# Mutating a minibinder against a Peribacillus integrase

The surface this binder covers is a helical patch near the N-terminus of a tyrosine-type recombinase/integrase from Peribacillus, largely hydrophobic and edged with lysines and polar side chains. The binder is an 82-residue helical miniprotein that meets it mainly through helices 1 and 3. All structures and outcomes here are computer predictions of binding, not measurements.

Target sequence: MLPLLGHMKIKDLTPTHYQKIINKLADKENSKRTVEIIHTTLSNAMNKAVSLEMLSKNPCSGVTIPNKTINQIKEDDDLEYLSKDEVIRFLDAALKENWSYFILFKTPIDTGLRKGEALALQVLDLDFNDNKIKIYKTLNYDVLDIDKMFGPPKTETSYRKVLIDESLAALISRHVIKQKEIKLKLANRYHRETNLVFERGNGLPYSKSTLHRAFIRICRKAGITKHITIHGLRHTHAVLLLESGASLKDVQERLGHKSIQTTADVYAHVSKELEEKSVVGYSKYMDYAQHNMK

Starting binder: HEEEEDEDNEELKELMKKAFNKIIKQFEEEGDDDAEIVKELFEHYSENYNGSIKDYILYAFALILILLDEVTIEEVKEYFSQ

The predicted pose of the binder on its target:
């Protein structure tokens, strides 16, 4: 009855196993308050199970909820971001599967947008003359009413304009052109009122969980075995931007919020360790020999 | 016996509703898009809840596993549809 827990029955759950689970939740940048609420939810259920004599003892008792700082980075490869090689494999797998998923996932990888910010992009938010994207709203997933589809920015610093390179601008422009052709073909069957850049082919936003399924499927096709989410693409952008030679200030401004201040110590450590690799990566990126510039 | 079981089932349903609403509110206040995943799981729970403490525990763990990215919400839905 309990296959969802893998090979462990609820009665076999120990305080040690539960403590590891809580530590993992805290390591995923969940606040202590959020982890406390989740813990309380499960502990209350376990207390009820004890009162119903389904368990002899609540395994959630005595757990310590860590108060981890954002500046802690794991020293191993458990970090929840994609390496450059993983990004290349991921984007290749996305392109082979579906153009719309390719451009959708490439956008946060190359811009650092939050998932909700990317999904809320409307065509009028794109400035191809200046290669900038206006960010000032998020998508409300369960709402198809255009008057309620968008939510306000999460923080006062979330309003921003993000510079994009000419390569990404060309891809997004191509995508918008493809949309115009589809709008003409479908006529009144296309929901023009949404004006969304990223949509399911008829102007409507993607359905619930469609993106999660696509993301996980594409990760598997790319041979990416680590546990990463679509939100991790924003973290991936921050790390890759540092690897390319950007400062922590550049990362903070591009990501557009004050909460990154507690993350600054984490990225400072990464930036210092990557300095020599950045020089090598720059030389390789420029590839002067291939372009006959020695 | 039956009325007592029904009252316990309604108590558990209301407790889970309160718990999900607290979690959703906390994620929304933090600007975390995982609020939408929690809403989707709660909607599935509301449509399929049979009133048992086992289902309460399983949905609580399913939420944790989704937030740890160890399962997808679609895998959870598929599990409960069997």
């Amino acid at each position: 009855m309990l296959p969802l827990l893998g090979h462990m029955k609820i009665k076999d759950l120990t305080p040690t196993h539960y403590q590891k689970i809580i530590n993992k939740l805290a390591d995923k940048e969940n606040s202590k308050r959020t982890v406390e609420i989740i813990h309380t939810t499960l502990s209350n259920a376990m207390n009820k199970a004890v009162s119903l004599e389904m368990l002899s003892k609540n395994p959630c008792s005595g757990v310590t909820i860590p108060n981890k700082t954002i500046n802690q980075i794991k020293e191993d490869d458990d970090l929840e971001y994609l390496s450059k090689d993983e990004v290349i494999r991921f984007l290749d797998a996305a392109l082979k599967e579906n153009w719309s998923y390719f451009i959708l996932f490439k956008t946060p990888i190359d811009t650092g947008l939050r998932k909700g910010e990317a999904l809320a992009l409307q065509v009028l938010d794109l400035d191809f003359n200046d290669n900038k994207i206006k960010i000032y709203k998020t998508l409300n997933y369960d709402v198809l009413d255009i008057d309620k589809m968008f939510g306000p920015p999460k923080t006062e610093t979330s309003y921003r304009k993000v510079l994009i390179d000419e390569s990404l601008a060309a891809l997004i422009s191509r995508h918008v052109i493809k949309q115009k052709e589809i709008k003409l073909k479908l006529a009144n069957r296309y929901h023009r009122e949404t004006n969304l850049v990223f949509e399911r082919g008829n102007g409507l936003p993607y359905s619930k969980s469609t993106l999660h399924r696509a993301f996980i499927r594409i990760c598997r096709k790319a041979g990416i075995t680590k546990h990463i989410t679509i939100h991790g693409l924003r973290h991936t952008h921050a790390v890759l931007l540092l690897e390319s030679g950007a400062s922590l200030k550049d990362v903070q401004e591009r990501l557009g919020h004050k909460s990154i201040q507690t993350t600054a110590d984490v990225y400072a450590h990464v930036s210092k360790e990557l300095e020599e690799k950045s020089v090598v990566g720059y030389s390789k990126y420029m590839d002067y020999a291939q372009h006959n510039m020695k | 016996h039956e009325e007592e079981e029904d009252e316990d089932n309604e108590e558990l349903k209301e407790l889970m509703k309160k718990a999900f609403n607290k979690i959703i509110k906390q994620f929304e206040e933090e600007g975390d898009d995982d609020a939408e995943i929690v809403k989707e799981l709660f909607e599935h729970y509301s449509e399929n809840y049979n009133g048992s403490i086992k289902d309460y525990i399983l949905y609580a763990f399913a939420l944790i596993l989704i937030l740890l990215d160890e399962v997808t919400i679609e895998e959870v839905k598929e599990y409960f549809s069997q």

Each mutant is built on the running best and compared with it. Mutations always refer to the binder, and target residues are marked as such.

## 1. K77D

K77, in helix 4, has no consistent contact with the target. Reversing its charge is expected to hurt badly, so the starting design remains the running best. The mutant cannot be placed on the target with confidence, which leaves the cause unexplained.

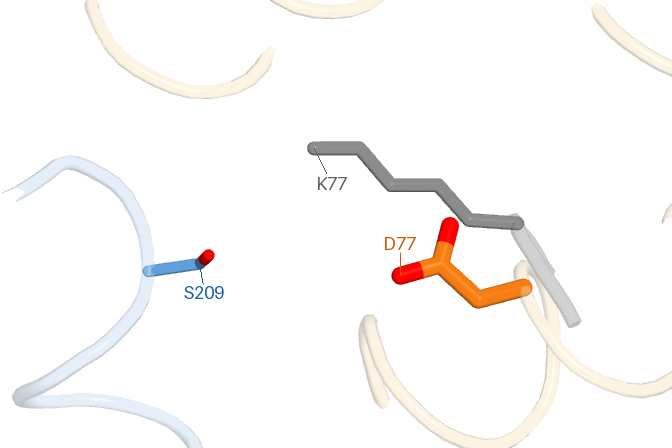
K77D overlaid on the earlier pose near target S209, with the old side chain gray, the new one orange and target residues blue. Each close-up shows one of several predicted models, with close polar atoms joined by dashes; the text goes by what most predictions agree on, which may be fewer bonds.

## 2. A19G

A19, in helix 1, rests against target T41. The glycine mutant is expected to be a stronger binder and becomes the running best.

G19 makes a backbone hydrogen bond to target T41. Binder I23 now reaches that threonine too, L15 meets target N44, and D69 pairs with target R213. Glycine usually costs helix stability, but removing the methyl group may let this helix settle closer.

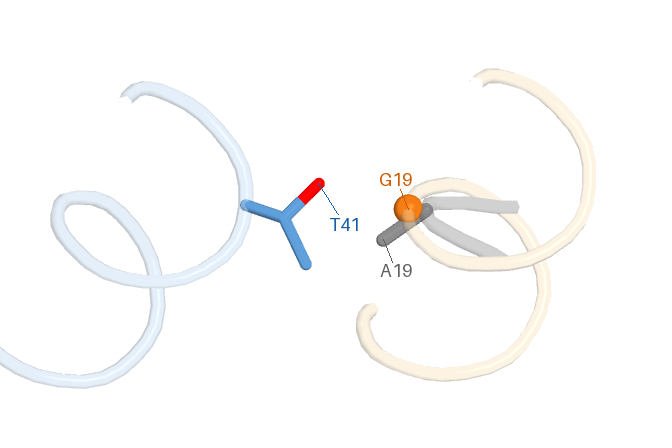
A19G beside target T41, with the old binder overlaid on the new pose.

## 3. D33E

D33, in helix 2, forms a salt bridge with target R200. Lengthening it is expected to make little difference, and the mutation is not kept. E33 still touches the arginine but without the salt bridge, and binder D69 loses its pairing with target R213. Neither ion pair seems essential.

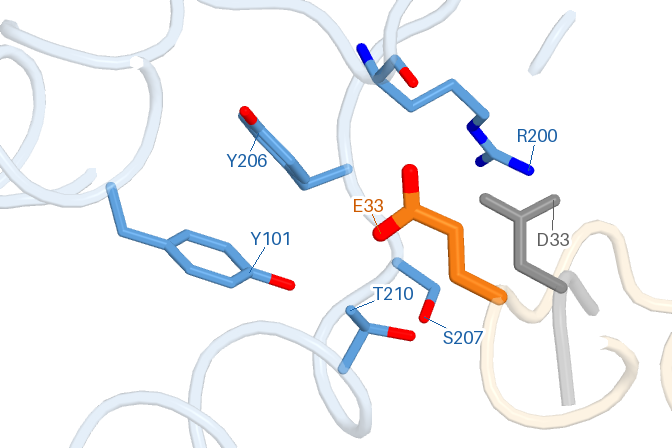
D33E among target Y101, R200, Y206, S207 and T210.

## 4. K54E and L67A

Both positions are in helix 3. K54 has no steady partner, while L67 grazes target L25, K28, I38 and R213. Together, the mutations are expected to give a much weaker binder, and both are dropped.

E54 lies against target M54, A67 only brushes target L25 and R213, and the hydrogen bond from binder G19 disappears. This mutant alone cannot separate the charge reversal from the loss of bulk.

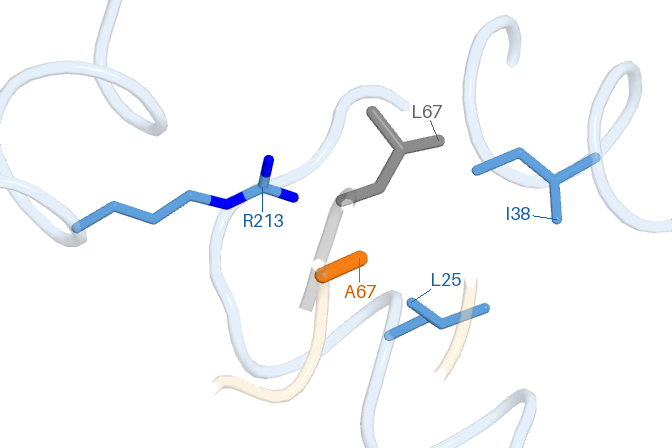
L67A near target L25, I38 and R213.

## 5. D33E and L65F

D33 is salt-bridged to target R200, and L65, in helix 3, touches target L5. This pair is expected to help, and both mutations enter the running best.

E33 hydrogen-bonds to target S207, F65 spans target L5 and M8, and binder L67 settles against target L25. Since D33E alone changes little on the same background, the gain probably comes from the phenylalanine, whose larger ring can cover more of this nonpolar surface.

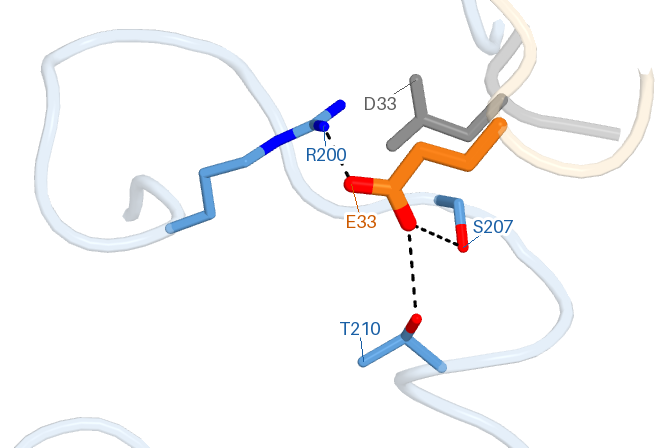
D33E with target R200, S207 and T210.

## 6. L67A

L67 now sits against target L25. Shortening it, with no other mutation, is expected to hurt severely, so the leucine stays.

A67 makes only glancing contact with target L25, N30 and I38, and binder D32 loses its salt bridge to target K208. The leucine likely fills a hydrophobic space that a methyl group cannot, which could also account for mutant 4.

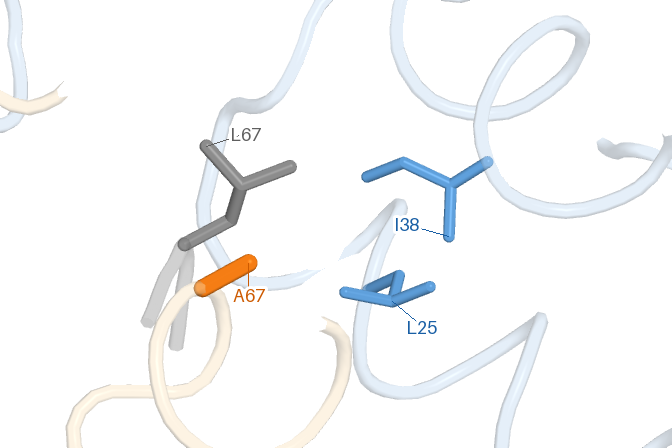
L67A next to target L25 and I38.

## 7. E29K and I53A

E29, in helix 1, makes no lasting target contact. I53, in helix 3, nestles among target A45, K48, A49, L52 and M54. The double mutant is expected to be a weaker binder and is set aside.

Neither new residue holds a contact, the binder changes position, and its I57 leaves target A45. Lost packing at position 53 is a plausible cause, though the two mutations are not separated here.

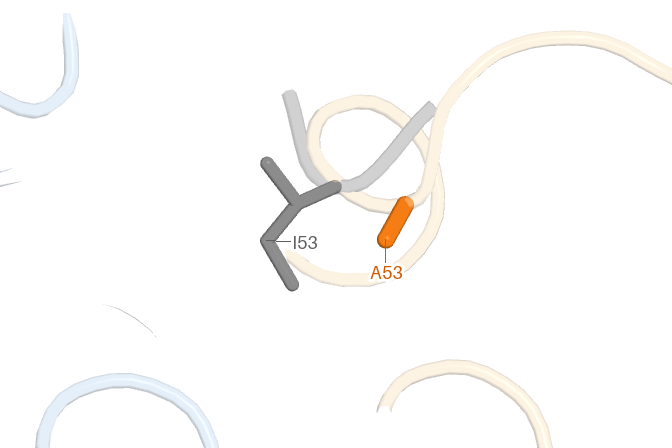
I53A with the old binder overlaid on the new pose, where no target residue is near enough to draw.

## 8. K54E and L67A

In the current running best, K54 touches target I10 and L67 touches target L25. On this background, too, the pair is expected to give a far weaker binder, and it is discarded.

E54 contacts target I10 and M54, A67 hardly reaches target L25, and the binder moves. L67A is enough for a large predicted loss by itself, so little can be concluded about K54E.

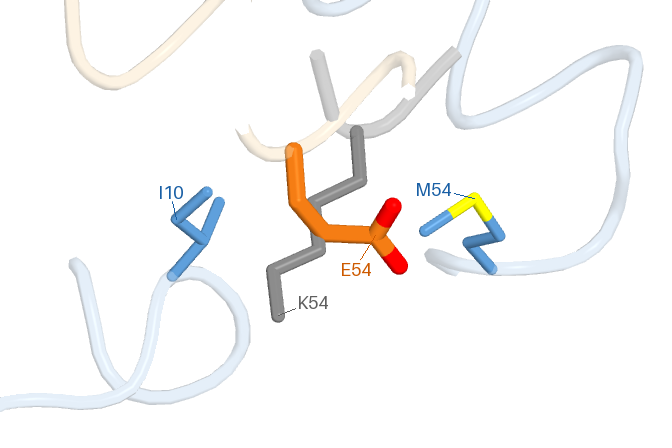
K54E beside target I10 and M54.

## 9. L12E and Y79L

L12, in helix 1, just brushes target K48, while Y79, in helix 4, covers target L2, L5 and G6. Binding is expected to stay about the same, and the running best is unchanged.

E12 lies along target K48, and L79 keeps target L5 and G6 but loses L2. Binder L58 picks up target M8 as L15 leaves target N44. Both positions may be tolerant, or their effects may cancel.

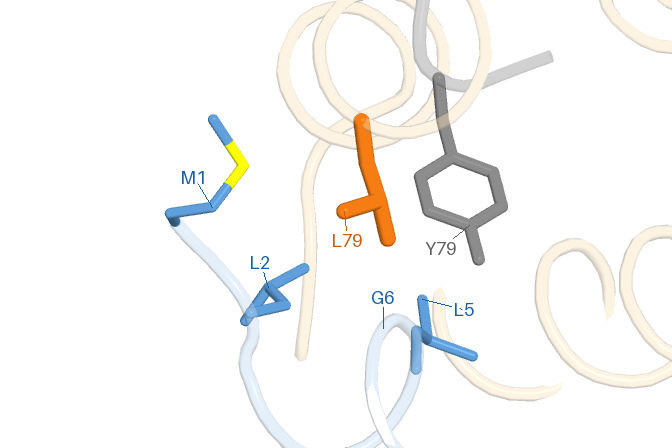
Y79L against target M1, L2, L5 and G6.

## 10. L12F and L15I

L12 has only its light contact with target K48, and L15, a turn further along helix 1, touches target N44. These mutations are expected to hurt and are not carried forward.

F12 reaches target K48, A49 and L52, and I15 reaches target N44, A45 and K48. However, the binder moves, and its I53 loses target A45 and K48. The new residues may be competing for surface that I53 already fills well.

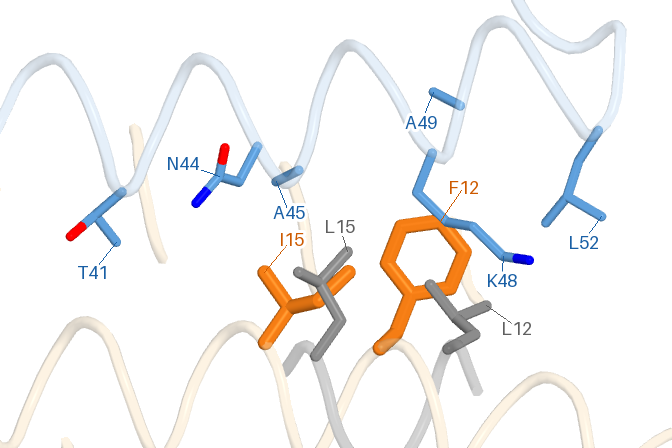
L12F and L15I with target T41, N44, A45, K48, A49 and L52.

## 11. E33Y and I57F

E33 hydrogen-bonds to target S207, and I57, in helix 3, fits against target I10, A45 and M46. With both made aromatic, the mutant is expected to be a much weaker binder, so neither mutation is kept.

Y33 only skims target R200 and S207. F57 adds target A49, while binder I53 loses target A45, K48 and A49. The ring may crowd out its neighbor, but the lost hydrogen bond or charge at position 33 could also contribute.

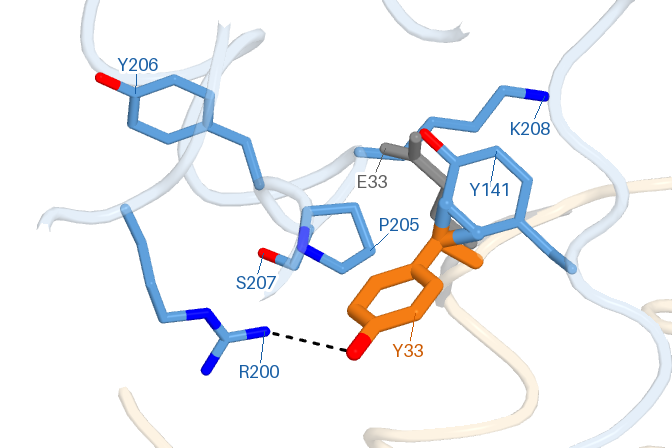
E33Y near target Y141, R200, P205, Y206, S207 and K208, with the old binder overlaid on the new pose.

## 12. Q26E and L68W

Q26, in helix 1, hydrogen-bonds to target R33 and T34 and touches I37. L68, in helix 3, lies against target K24 and L25. The combination is expected to hurt greatly and is rejected.

E26 trades the hydrogen bonds for a salt bridge to target R33, and W68 adds target I21. Meanwhile, binder D32 and E33 lose contact with target K208 and S207. Tryptophan might be too bulky, or glutamate a poorer partner than the amide, but the contacts don't settle it.

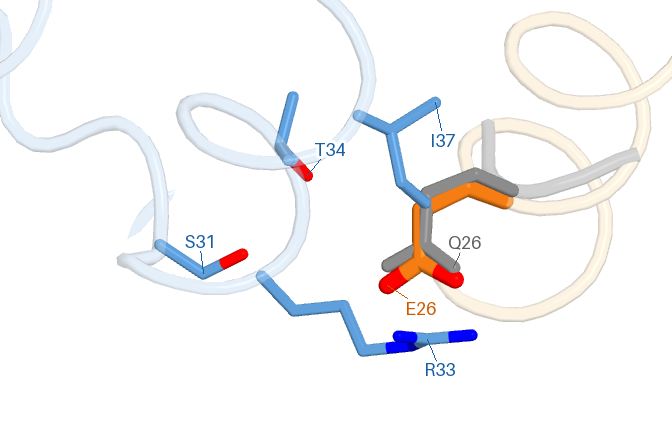
Q26E with target S31, R33, T34 and I37, the old binder overlaid on the new pose.

## 13. I53A

Here I53, which contacts target A45, K48, A49, L52 and M54, is mutated by itself. The result is expected to be a weaker binder, and isoleucine is retained.

A53 holds only target M54, and binder I57, I64 and F65 lose target A45, L25 and M8, respectively. I53 thus seems to help seat the whole helix, and its loss could explain mutant 7 without E29K.

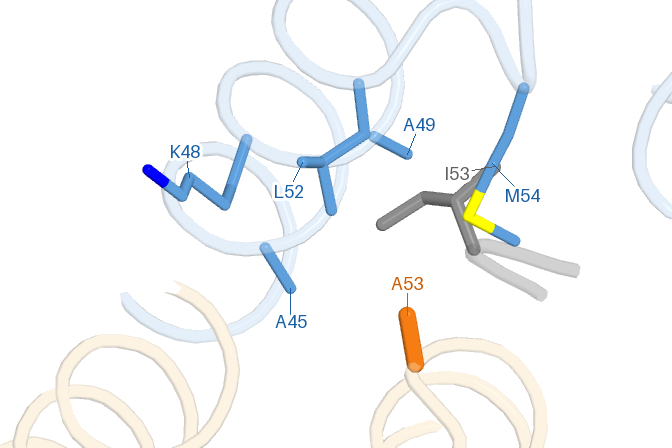
I53A facing target A45, K48, A49, L52 and M54.

## 14. D8R and D69H

D8, in helix 1, forms a salt bridge with target K48, and D69, in the loop after helix 3, forms one with target K28. Replacing both is expected to be roughly neutral, so the running best stands.

R8 grazes target L52, H69 finds no steady partner, and the binder repositions. These ion pairs may be worth little because water competes for charges at the edge of an interface.

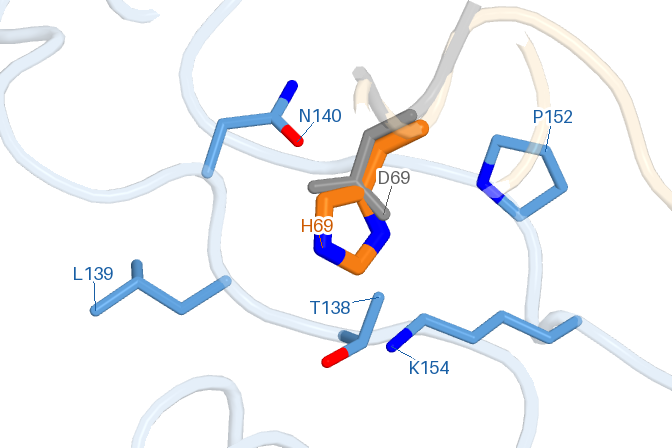
D69H with the old binder overlaid on the new pose, showing target T138, L139, N140, P152 and K154.

## 15. D8I and L12I

D8 pairs with target K48, which L12 touches only lightly. With isoleucine at both positions, the mutant is expected to be a stronger binder, and it takes over as the running best.

I8 meets target L52, I12 rests against target K48, and binder F20 and Y56 gain contact with target T41. Nonpolar packing against the leucine and the lysine's hydrocarbon stem may outweigh the lost salt bridge. Neither mutation is tested alone, so the credit belongs to the pair.

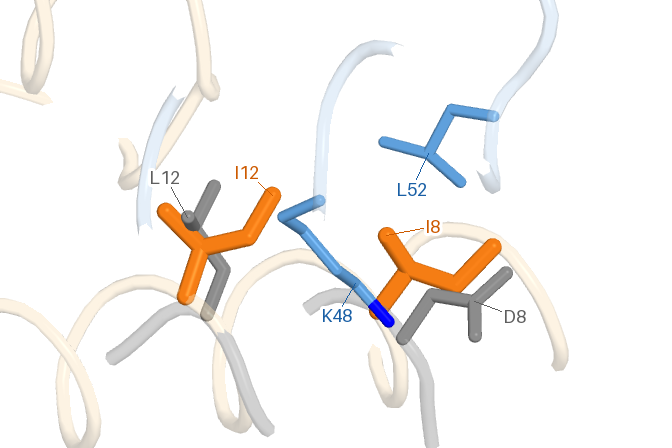
D8I and L12I beside target K48 and L52, with the old binder overlaid on the new pose.

## 16. L68A

L68 contacts target K24 and L25. Trimming it to alanine is expected to hurt, and the mutation is dropped.

A68 keeps only target L25. The binder shifts, bringing its I64 to target Y18 and I21 while I8, I12 and L15 lose their partners. The leucine probably helps hold the binder's orientation.

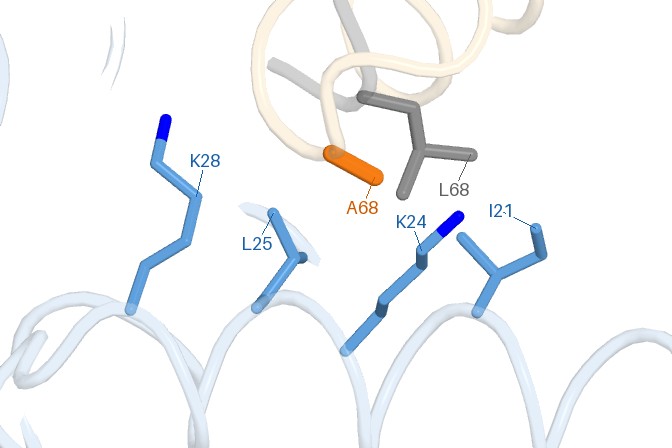
L68A with target I21, K24, L25 and K28.

## 17. H1M and L68A

H1, at the binder's N-terminus, has no stable target contact, and L68 lies against target K24 and L25. This mutant is expected to be a weaker binder, leaving the running best in place.

Binder M1 finds no partner, and A68 again loses target K24. Binder G19 and F20 also lose their contacts with target T41. The outcome matches L68A alone, with no sign that H1M compensates.

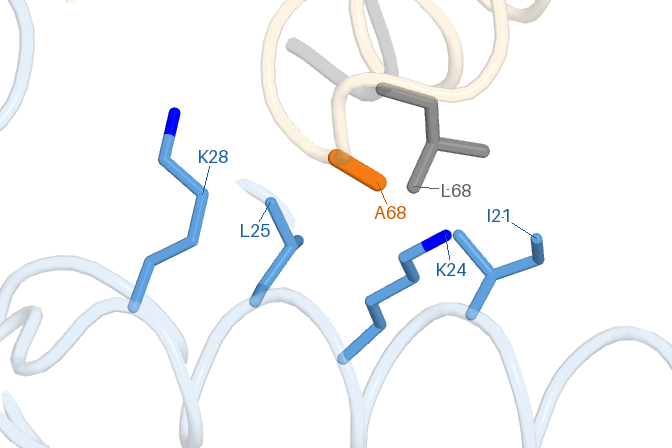
L68A in the double mutant, near target I21, K24, L25 and K28.

## The overall best design

Mutant 15 is the overall best, carrying D8I, L12I, A19G, D33E and L65F. It is expected to be a much stronger binder than the starting design, and its interface is predicted with confidence.

Final binder: HEEEEDEINEEIKELMKKGFNKIIKQFEEEGDEDAEIVKELFEHYSENYNGSIKDYILYAFALIFILLDEVTIEEVKEYFSQ

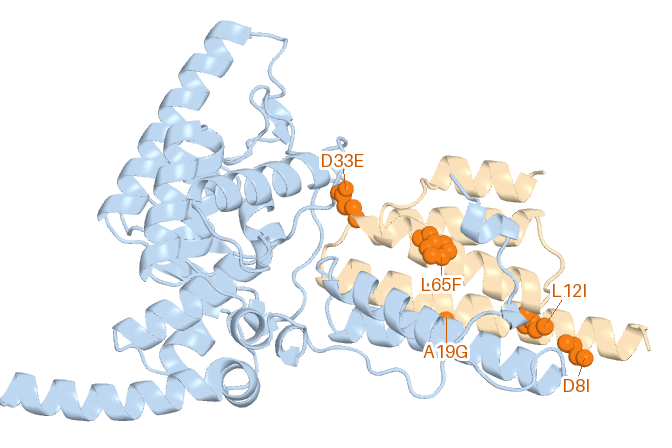
The final complex, with the target pale blue, the binder pale orange and the side chains that differ from the start as orange spheres.

## What this target wants

The predictions favor a well-fitted hydrophobic face on binder helix 3. That means isoleucine at position 53 against target A45, A49, L52 and M54, leucines at 67 and 68 near target L25, and phenylalanine at 65 against target L4, L5 and M8. Binder I57, F61 and I64 complete this face in the model, though none is tested individually.

On helix 1, they favor glycine at 19, with its backbone close to target T41, and the isoleucine pair at 8 and 12 beside target L52 and K48. Binder Q26 and E30 supply modelled hydrogen bonds to target T34, while the salt bridges from positions 8, 33 and 69 appear dispensable.

The predictions argue against alanine at 53, 68 and especially 67, and against aspartate at 77, for reasons that remain unclear. Aromatic replacements at 12, 33, 57 and 68 also call for caution, although each appears only alongside another mutation. Extra contacts at one position seem to be no bargain when neighboring residues lose their fit.